# Substitutions at a nanobody–oxidoreductase interface

The starting design is a 124-residue nanobody (VHH) that sets its three binding loops, CDR1 to CDR3, against a helix and the adjoining loop of its target. That target is an NADP-dependent oxidoreductase domain-containing protein from Pseudomonadota, possibly represented here by a single domain. All structures and binding effects are computed rather than measured.

Target sequence: MIGMGTWRTFNVGNDPELLDARTEVVKAFFEHGGGLIDSSPMYGSAPDVMGYALQQLGTPESLFAAEKVWSPAGGSAREQVAELEDRWKVEHFDLVQVHNLTDWREHLAALQEMKAEGIIRHIGITTSHGRRHSEVEQIMTSEDIDFVQLTYNIAHREGRKPATALGRRAGHRLDRQPTLRWRQLDQDPQAP

Starting design: QVQLQESGGGLEQAGDSLRLSCAASGLTGGYYRMGWFRQAPGKEREFVAYIGRAGSLTYYTNSVKGRFTISRDNAKNTVYLQMNSLKPEDTAVYYCARLKSPRNAESTDSADYWGQGTQVTVSS

Residues are numbered sequentially along each chain, without an antibody numbering scheme.

The site is rich in acidic side chains. In CDR1, binder Tyr31 lies against target Arg78, Glu79 and Ala82, while binder Arg33 forms a salt bridge with target Glu85 and a hydrogen bond to the Glu91 backbone. In CDR2, binder Arg53 also pairs with target Glu85, and the backbone of binder residues 53 to 56 hydrogen-bonds to target Asp86. In CDR3, binder Ser101, Pro102 and Arg103 meet the target loop from Lys89 to Glu91.

## 1. Gly30→Ser and Arg33→Lys

For the variant with Gly30→Ser and Arg33→Lys, we expect weaker binding than for the starting design. Binder Gly30 has no stable contact, but Arg33 links target Glu85 and Glu91. Lysine keeps the charge without arginine's broad, flat array of hydrogen-bond donors, and may be unable to serve both partners. The variant has no reliable pose, however, and either substitution could be responsible. Neither is kept.

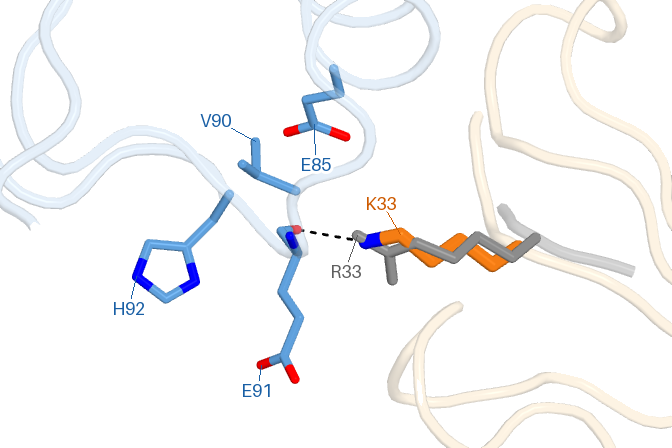
Arg33→Lys, with the old side chain in gray, the new one in orange, and target Glu85, Val90, Glu91 and His92 in blue. In every panel, a dashed line is a polar contact in that particular model; the text goes by what most predictions agree on, which may be fewer bonds.

## 2. Pro102→Arg and Thr108→Val

Under Pro102→Arg and Thr108→Val, the predicted affinity rises. Binder Pro102 rests on target Val90 and Glu91. Its replacement lies along target Lys89, hydrogen-bonds to that residue's backbone, and uses its own backbone to bond to target Glu91. Proline lacks a backbone NH, so the new donor may help, as may a positive charge near an acidic surface.

Nearby, binder Arg103 trades its bonds to target Thr59 and Lys89 for a backbone bond to Glu91, and binder Ser101 loses its packing on that glutamate. Position 108 makes no lasting contact in either form, though its contribution cannot be excluded. Both substitutions are carried forward.

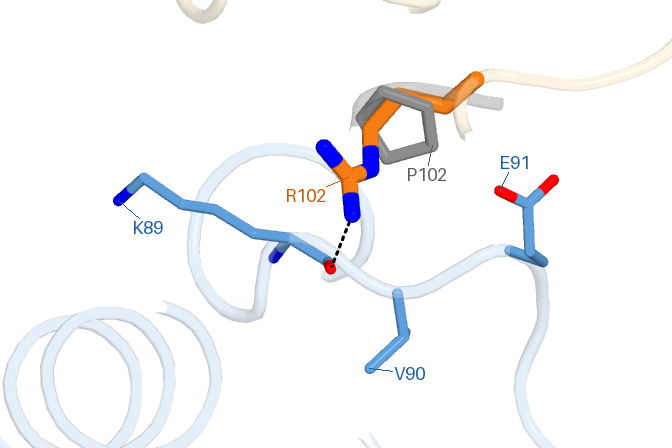
Pro102→Arg beside target Lys89, Val90 and Glu91.

## 3. Ser101→Tyr and Arg102→Glu

If Ser101→Tyr and Arg102→Glu are introduced, the predicted result is severely impaired binding. In the best design so far, both binder residues hydrogen-bond to target Glu91; the variant cannot be placed with confidence. The new glutamate may be repelled by that carboxylate, and tyrosine may crowd the loop. The pair is discarded.

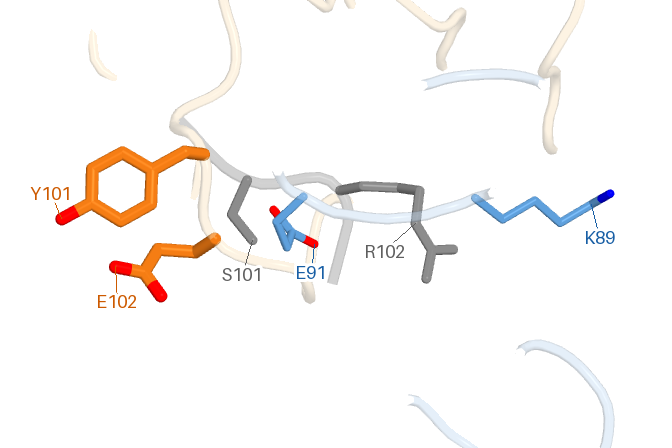
Ser101→Tyr and Arg102→Glu, laid onto the earlier pose, with target Lys89 and Glu91.

## 4. Arg53→His

By the model's reckoning, the Arg53→His variant is a far weaker binder than the best design so far. Binder Arg53 packs against target Ala82 and Glu85 and forms a salt bridge with the latter. Histidine is shorter and mostly neutral, so it probably supplies neither the reach nor the charge. No dependable pose emerges, and arginine stays.

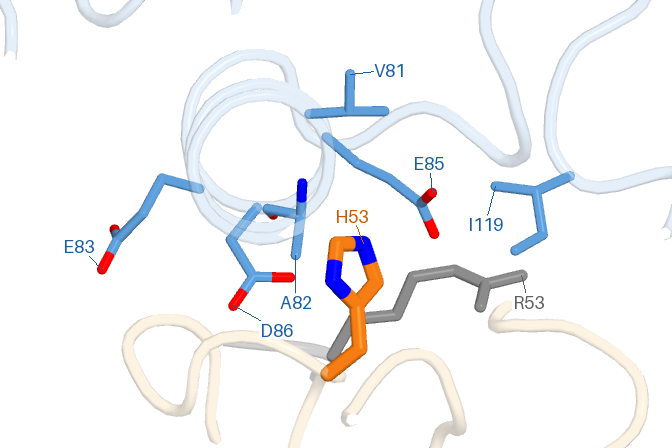
Arg53→His, overlaid on the earlier pose, near target Ala82, Glu85 and Asp86.

## 5. Arg33→Asn, Gly52→Ile and Ala54→Asn

With Arg33→Asn, Gly52→Ile and Ala54→Asn, we expect much weaker binding than for the best design so far. Asparagine cannot reproduce the salt bridge from binder Arg33 to target Glu85. The other substitutions add bulk close to the helix, where binder Gly52 grazes target Asp86 and binder Ala54 fits against target Ala82 and Glu83. Lost charge and crowding are both plausible causes, but the new contacts are uncertain. None of the three is retained.

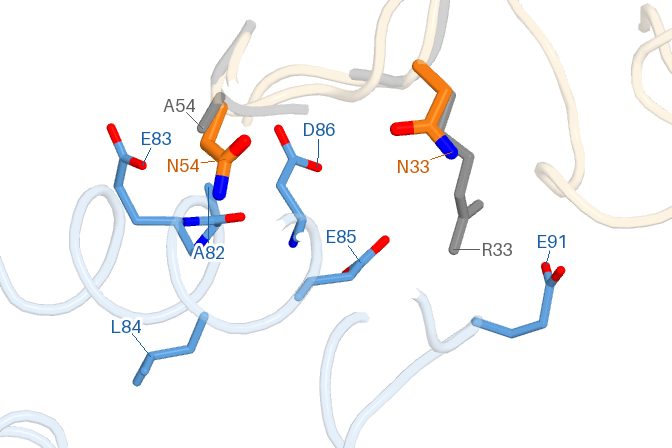
Ala54→Asn and Arg33→Asn, laid onto the earlier pose, with target Ala82 to Asp86 and Glu91.

## 6. Tyr31→Asn

Under Tyr31→Asn, the computed affinity falls sharply. Binder Tyr31 spreads across target Arg78, Glu79 and Ala82, illustrating that even charged residues offer nonpolar carbon for packing. The small, polar asparagine presumably cannot cover this patch, and the variant finds no convincing position on the target. Tyrosine stays.

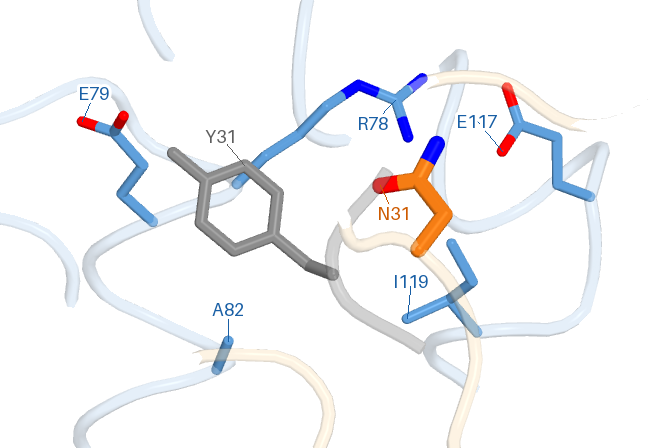
Tyr31→Asn with target Arg78, Glu79, Ala82, Glu117 and Ile119.

## 7. Thr28→Asp, Arg53→Ser and Arg103→Lys

Introducing Thr28→Asp, Arg53→Ser and Arg103→Lys is predicted to impair binding greatly. Binder Thr28 has no persistent contact, and Arg103 bonds to target Glu91 through its backbone, which lysine could also do. Losing the bridge from binder Arg53 to target Glu85 is therefore the likeliest cause, in keeping with variant 4, although it is not isolated and the pose is unresolved. The set is dropped.

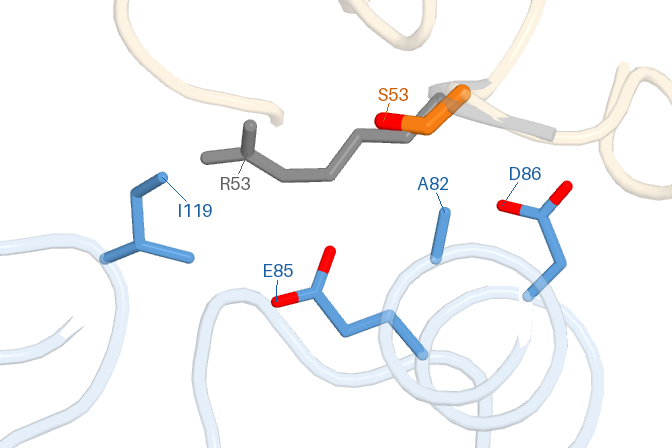
Arg53→Ser with target Ala82, Glu85, Asp86 and Ile119.

## 8. Gly29→Tyr and Ser101→Gly

As modelled, the variant with Gly29→Tyr and Ser101→Gly is a much weaker binder than the best design so far. Binder Gly29 only brushes target Arg78, while binder Ser101 hydrogen-bonds to target Glu91. Glycine at 101 removes the hydroxyl and may loosen CDR3. Without a trustworthy pose or a single substitution for comparison, the two effects cannot be separated. The variant is set aside.

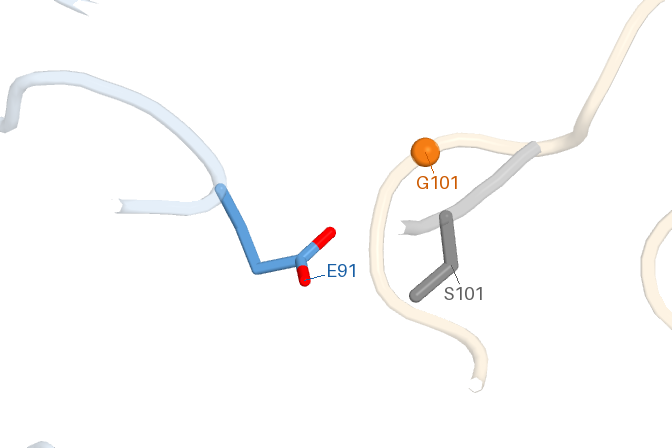
Ser101→Gly, superimposed on the earlier pose, beside target Glu91.

## 9. Arg102→Asp

For the Arg102→Asp variant, we expect far weaker binding than for the best design so far. Binder Arg102 lies along target Lys89 and bonds to Glu91, whereas the aspartate variant has no well-defined placement. A short acidic side chain probably sacrifices packing and repels the target's carboxylates. This suggests that the glutamate in variant 3 is harmful too. Arginine stays.

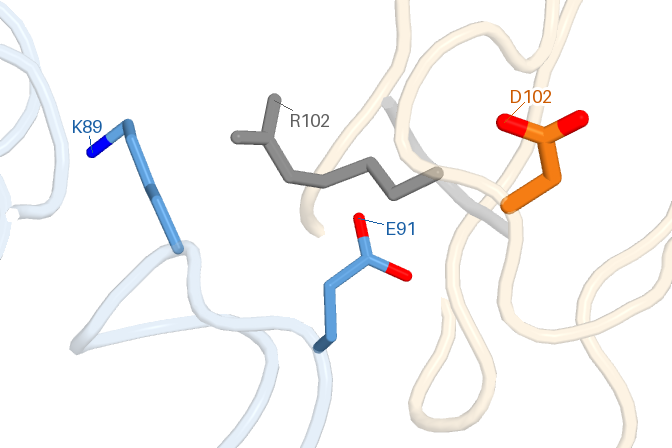
Arg102→Asp, laid onto the earlier pose, with target Lys89 and Glu91.

## 10. Arg33→His, Ser56→Arg and Leu57→Gly

Under Arg33→His, Ser56→Arg and Leu57→Gly, the predicted affinity drops steeply. Three interactions are at stake: binder Arg33's bridge to target Glu85, binder Ser56's side-chain bond to target Asp86, and binder Leu57's packing against target Asp86 and Lys89. No clear pose shows what replaces them, but a new arginine elsewhere apparently does not compensate. All three substitutions are discarded.

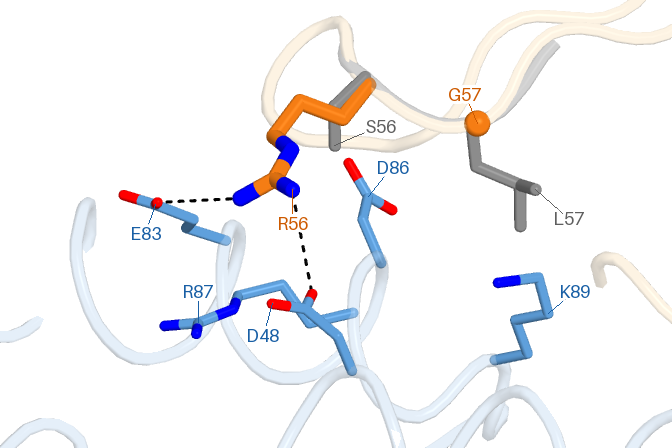
Ser56→Arg and Leu57→Gly near target Glu83, Asp86, Arg87 and Lys89.

## 11. Tyr31→Lys and Ser101→Tyr

If Tyr31→Lys and Ser101→Tyr are introduced, the computed verdict is a large impairment of binding. Lysine might seem suited to target Glu79, but it lacks the flat ring that covers that residue and its neighbours. Tyrosine at binder position 101 again replaces a small partner of target Glu91 with a bulky one. Either could matter, and the variant's placement is uncertain. Neither is kept.

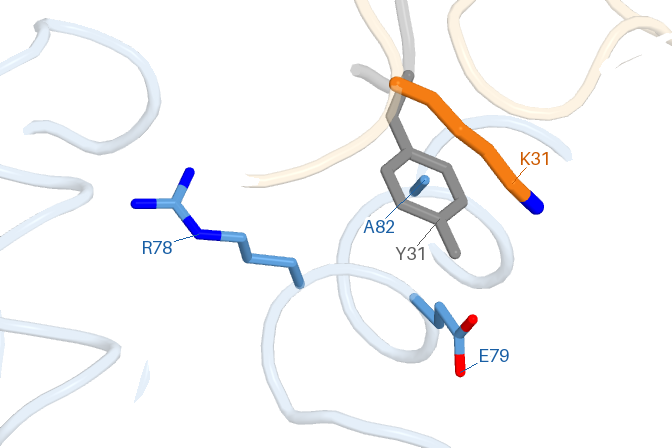
Tyr31→Lys with target Arg78, Glu79 and Ala82.

## 12. Ala105→His

By the model's reckoning, the Ala105→His variant is a far stronger binder than the best design so far. Neither residue at this CDR3 position touches the target consistently, so the contacts do not explain the gain. An effect on the shape of the loop is one possibility. His105 is carried forward.

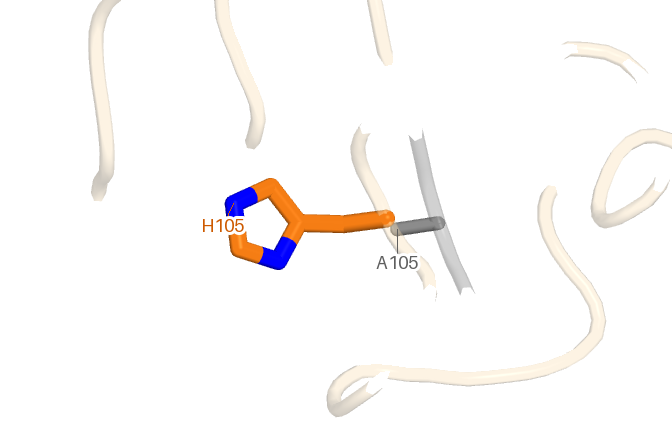
Ala105→His, with no target residue near enough to be drawn.

## 13. Arg33→Tyr

For the Arg33→Tyr variant, we expect much weaker binding than for the best design so far, which now includes His105. Binder Arg33 still links target Glu85 and the Glu91 backbone, and the variant yields no reliable pose. Tyrosine is large and can donate a hydrogen bond but is uncharged. Together with variant 1, this suggests that both the charge and the shape of arginine matter. Arginine stays.

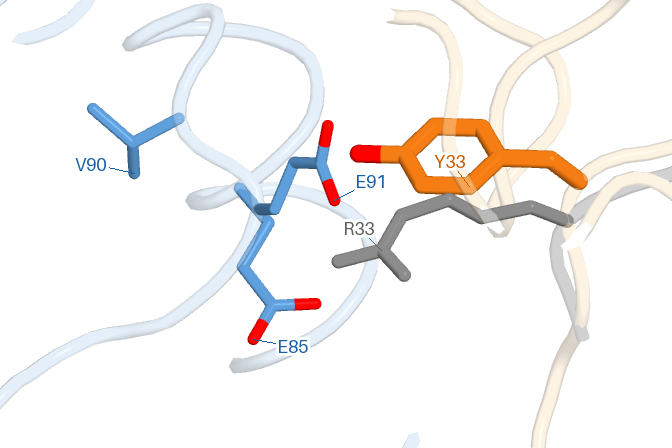
Arg33→Tyr with target Glu85, Val90 and Glu91.

## 14. Gly29→Tyr, Gly52→Ser and Ser101→Pro

Under Gly29→Tyr, Gly52→Ser and Ser101→Pro, the predicted affinity moves upward. Where the two glycines only skim the surface, binder Tyr29 packs against target Arg78 and hydrogen-bonds to Glu113, and binder Ser52 bonds to target Asp86. Binder Pro101 gives up serine's bond to target Glu91 and rests on target Gly118 and Ile119, a patch suited to its nonpolar ring.

The nanobody also shifts. Its Arg33 leaves target Glu85 and the Glu91 backbone for a salt bridge with the Glu91 side chain. Binder Tyr50 and Ala54 gain packing on target Glu91 and Asp86, respectively, while binder Tyr31 loses target Arg78.

No one substitution can take the credit, and Gly29→Tyr also appears in the much poorer variant 8, so the combination seems to matter. All three are carried forward.

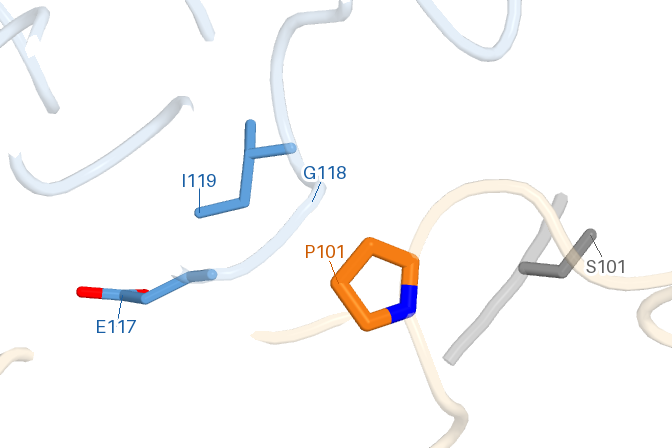
Ser101→Pro, with the old binder laid onto the new pose, beside target Glu117, Gly118 and Ile119.

## 15. Tyr31→Phe, Ser52→Ile and Ser56→Ala

Introducing Tyr31→Phe, Ser52→Ile and Ser56→Ala is predicted to impair binding severely. Each removes a hydroxyl. Phenylalanine preserves the ring that covers target Glu79 and Ala82, but neither isoleucine nor alanine can replace the serines' side-chain bonds to target Asp86. Disruption around that carboxylate is the more likely cause, though no firm pose supports the inference. The set is dropped.

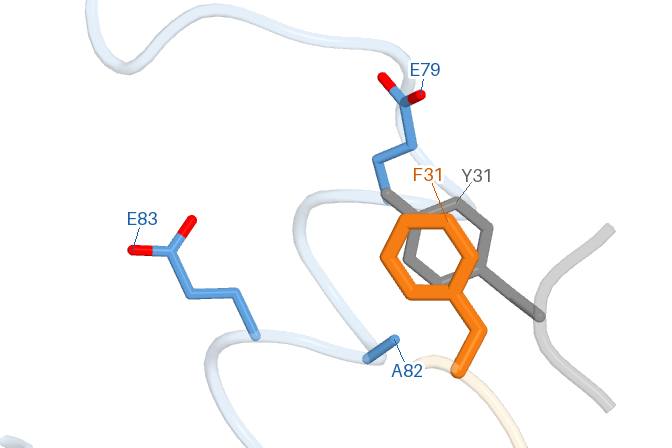
Tyr31→Phe with target Glu79, Ala82 and Glu83.

## 16. Tyr29→Asp, Pro101→Leu and His105→Tyr

As modelled, the variant with Tyr29→Asp, Pro101→Leu and His105→Tyr is a far weaker binder than the best design so far. Aspartate removes the ring from target Arg78 and may repel target Glu113. Leucine lacks proline's backbone constraint beside target Gly118 and Ile119. Binder His105, which hydrogen-bonds to target Glu91 in the shifted pose, gives way to a longer side chain. The new contacts cannot be established, so the cause remains open, and none of the substitutions is kept.

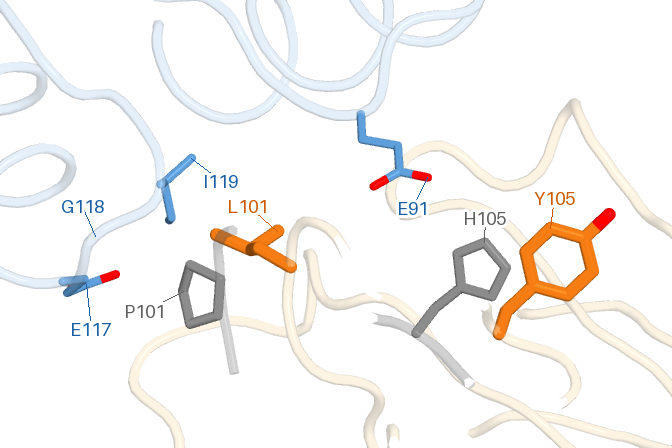
Pro101→Leu and His105→Tyr with target Glu91, Glu117, Gly118 and Ile119.

## The final design and what the target favors

Variant 14 is the best overall and is predicted to bind far better than the start. It carries Gly29→Tyr, Gly52→Ser, Ser101→Pro, Pro102→Arg, Ala105→His and Thr108→Val.

Final design: QVQLQESGGGLEQAGDSLRLSCAASGLTYGYYRMGWFRQAPGKEREFVAYISRAGSLTYYTNSVKGRFTISRDNAKNTVYLQMNSLKPEDTAVYYCARLKPRRNHESVDSADYWGQGTQVTVSS

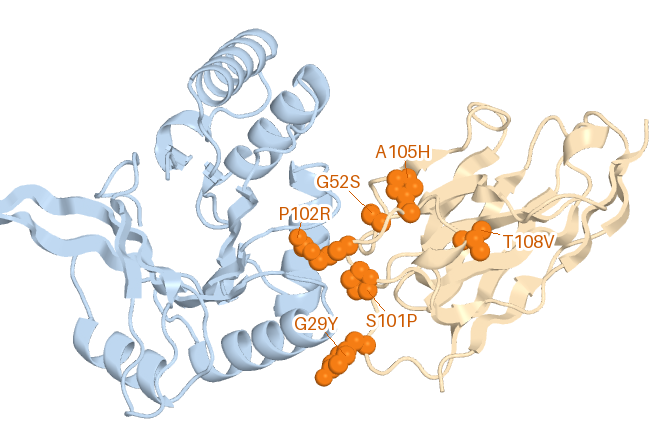
The final complex, with the target in pale blue, the binder in pale orange and the side chains that differ from the start as orange spheres.

In this confidently predicted interface, binder Arg102 has new partners. It packs against target His92, Gly118 and Arg121, bonds to the Phe93 backbone and forms a salt bridge with Asp94, despite the like charge of target Arg121 nearby.

The predictions favor arginine at binder positions 33, 53 and 102, facing target Glu91, Glu85 and Asp94. Around target Asp86, they favor a compact CDR2 turn, with serines at 52 and 56 and small residues at 54 and 55. Packing comes from binder Tyr29 and Tyr31 on the helix, Leu57 on target Lys89, and Pro101 on target Gly118 and Ile119. Histidine is favored at binder position 105, although its benefit appears before any direct contact does.

Single substitutions support the choices at 31, 33, 53, 102 and 105; the others rest on combined changes and modelled contacts. The predictions argue against replacing the three arginines, placing an acid at 102 or removing the ring at 31, and, less certainly, against adding bulk or removing hydroxyls beside target Asp86.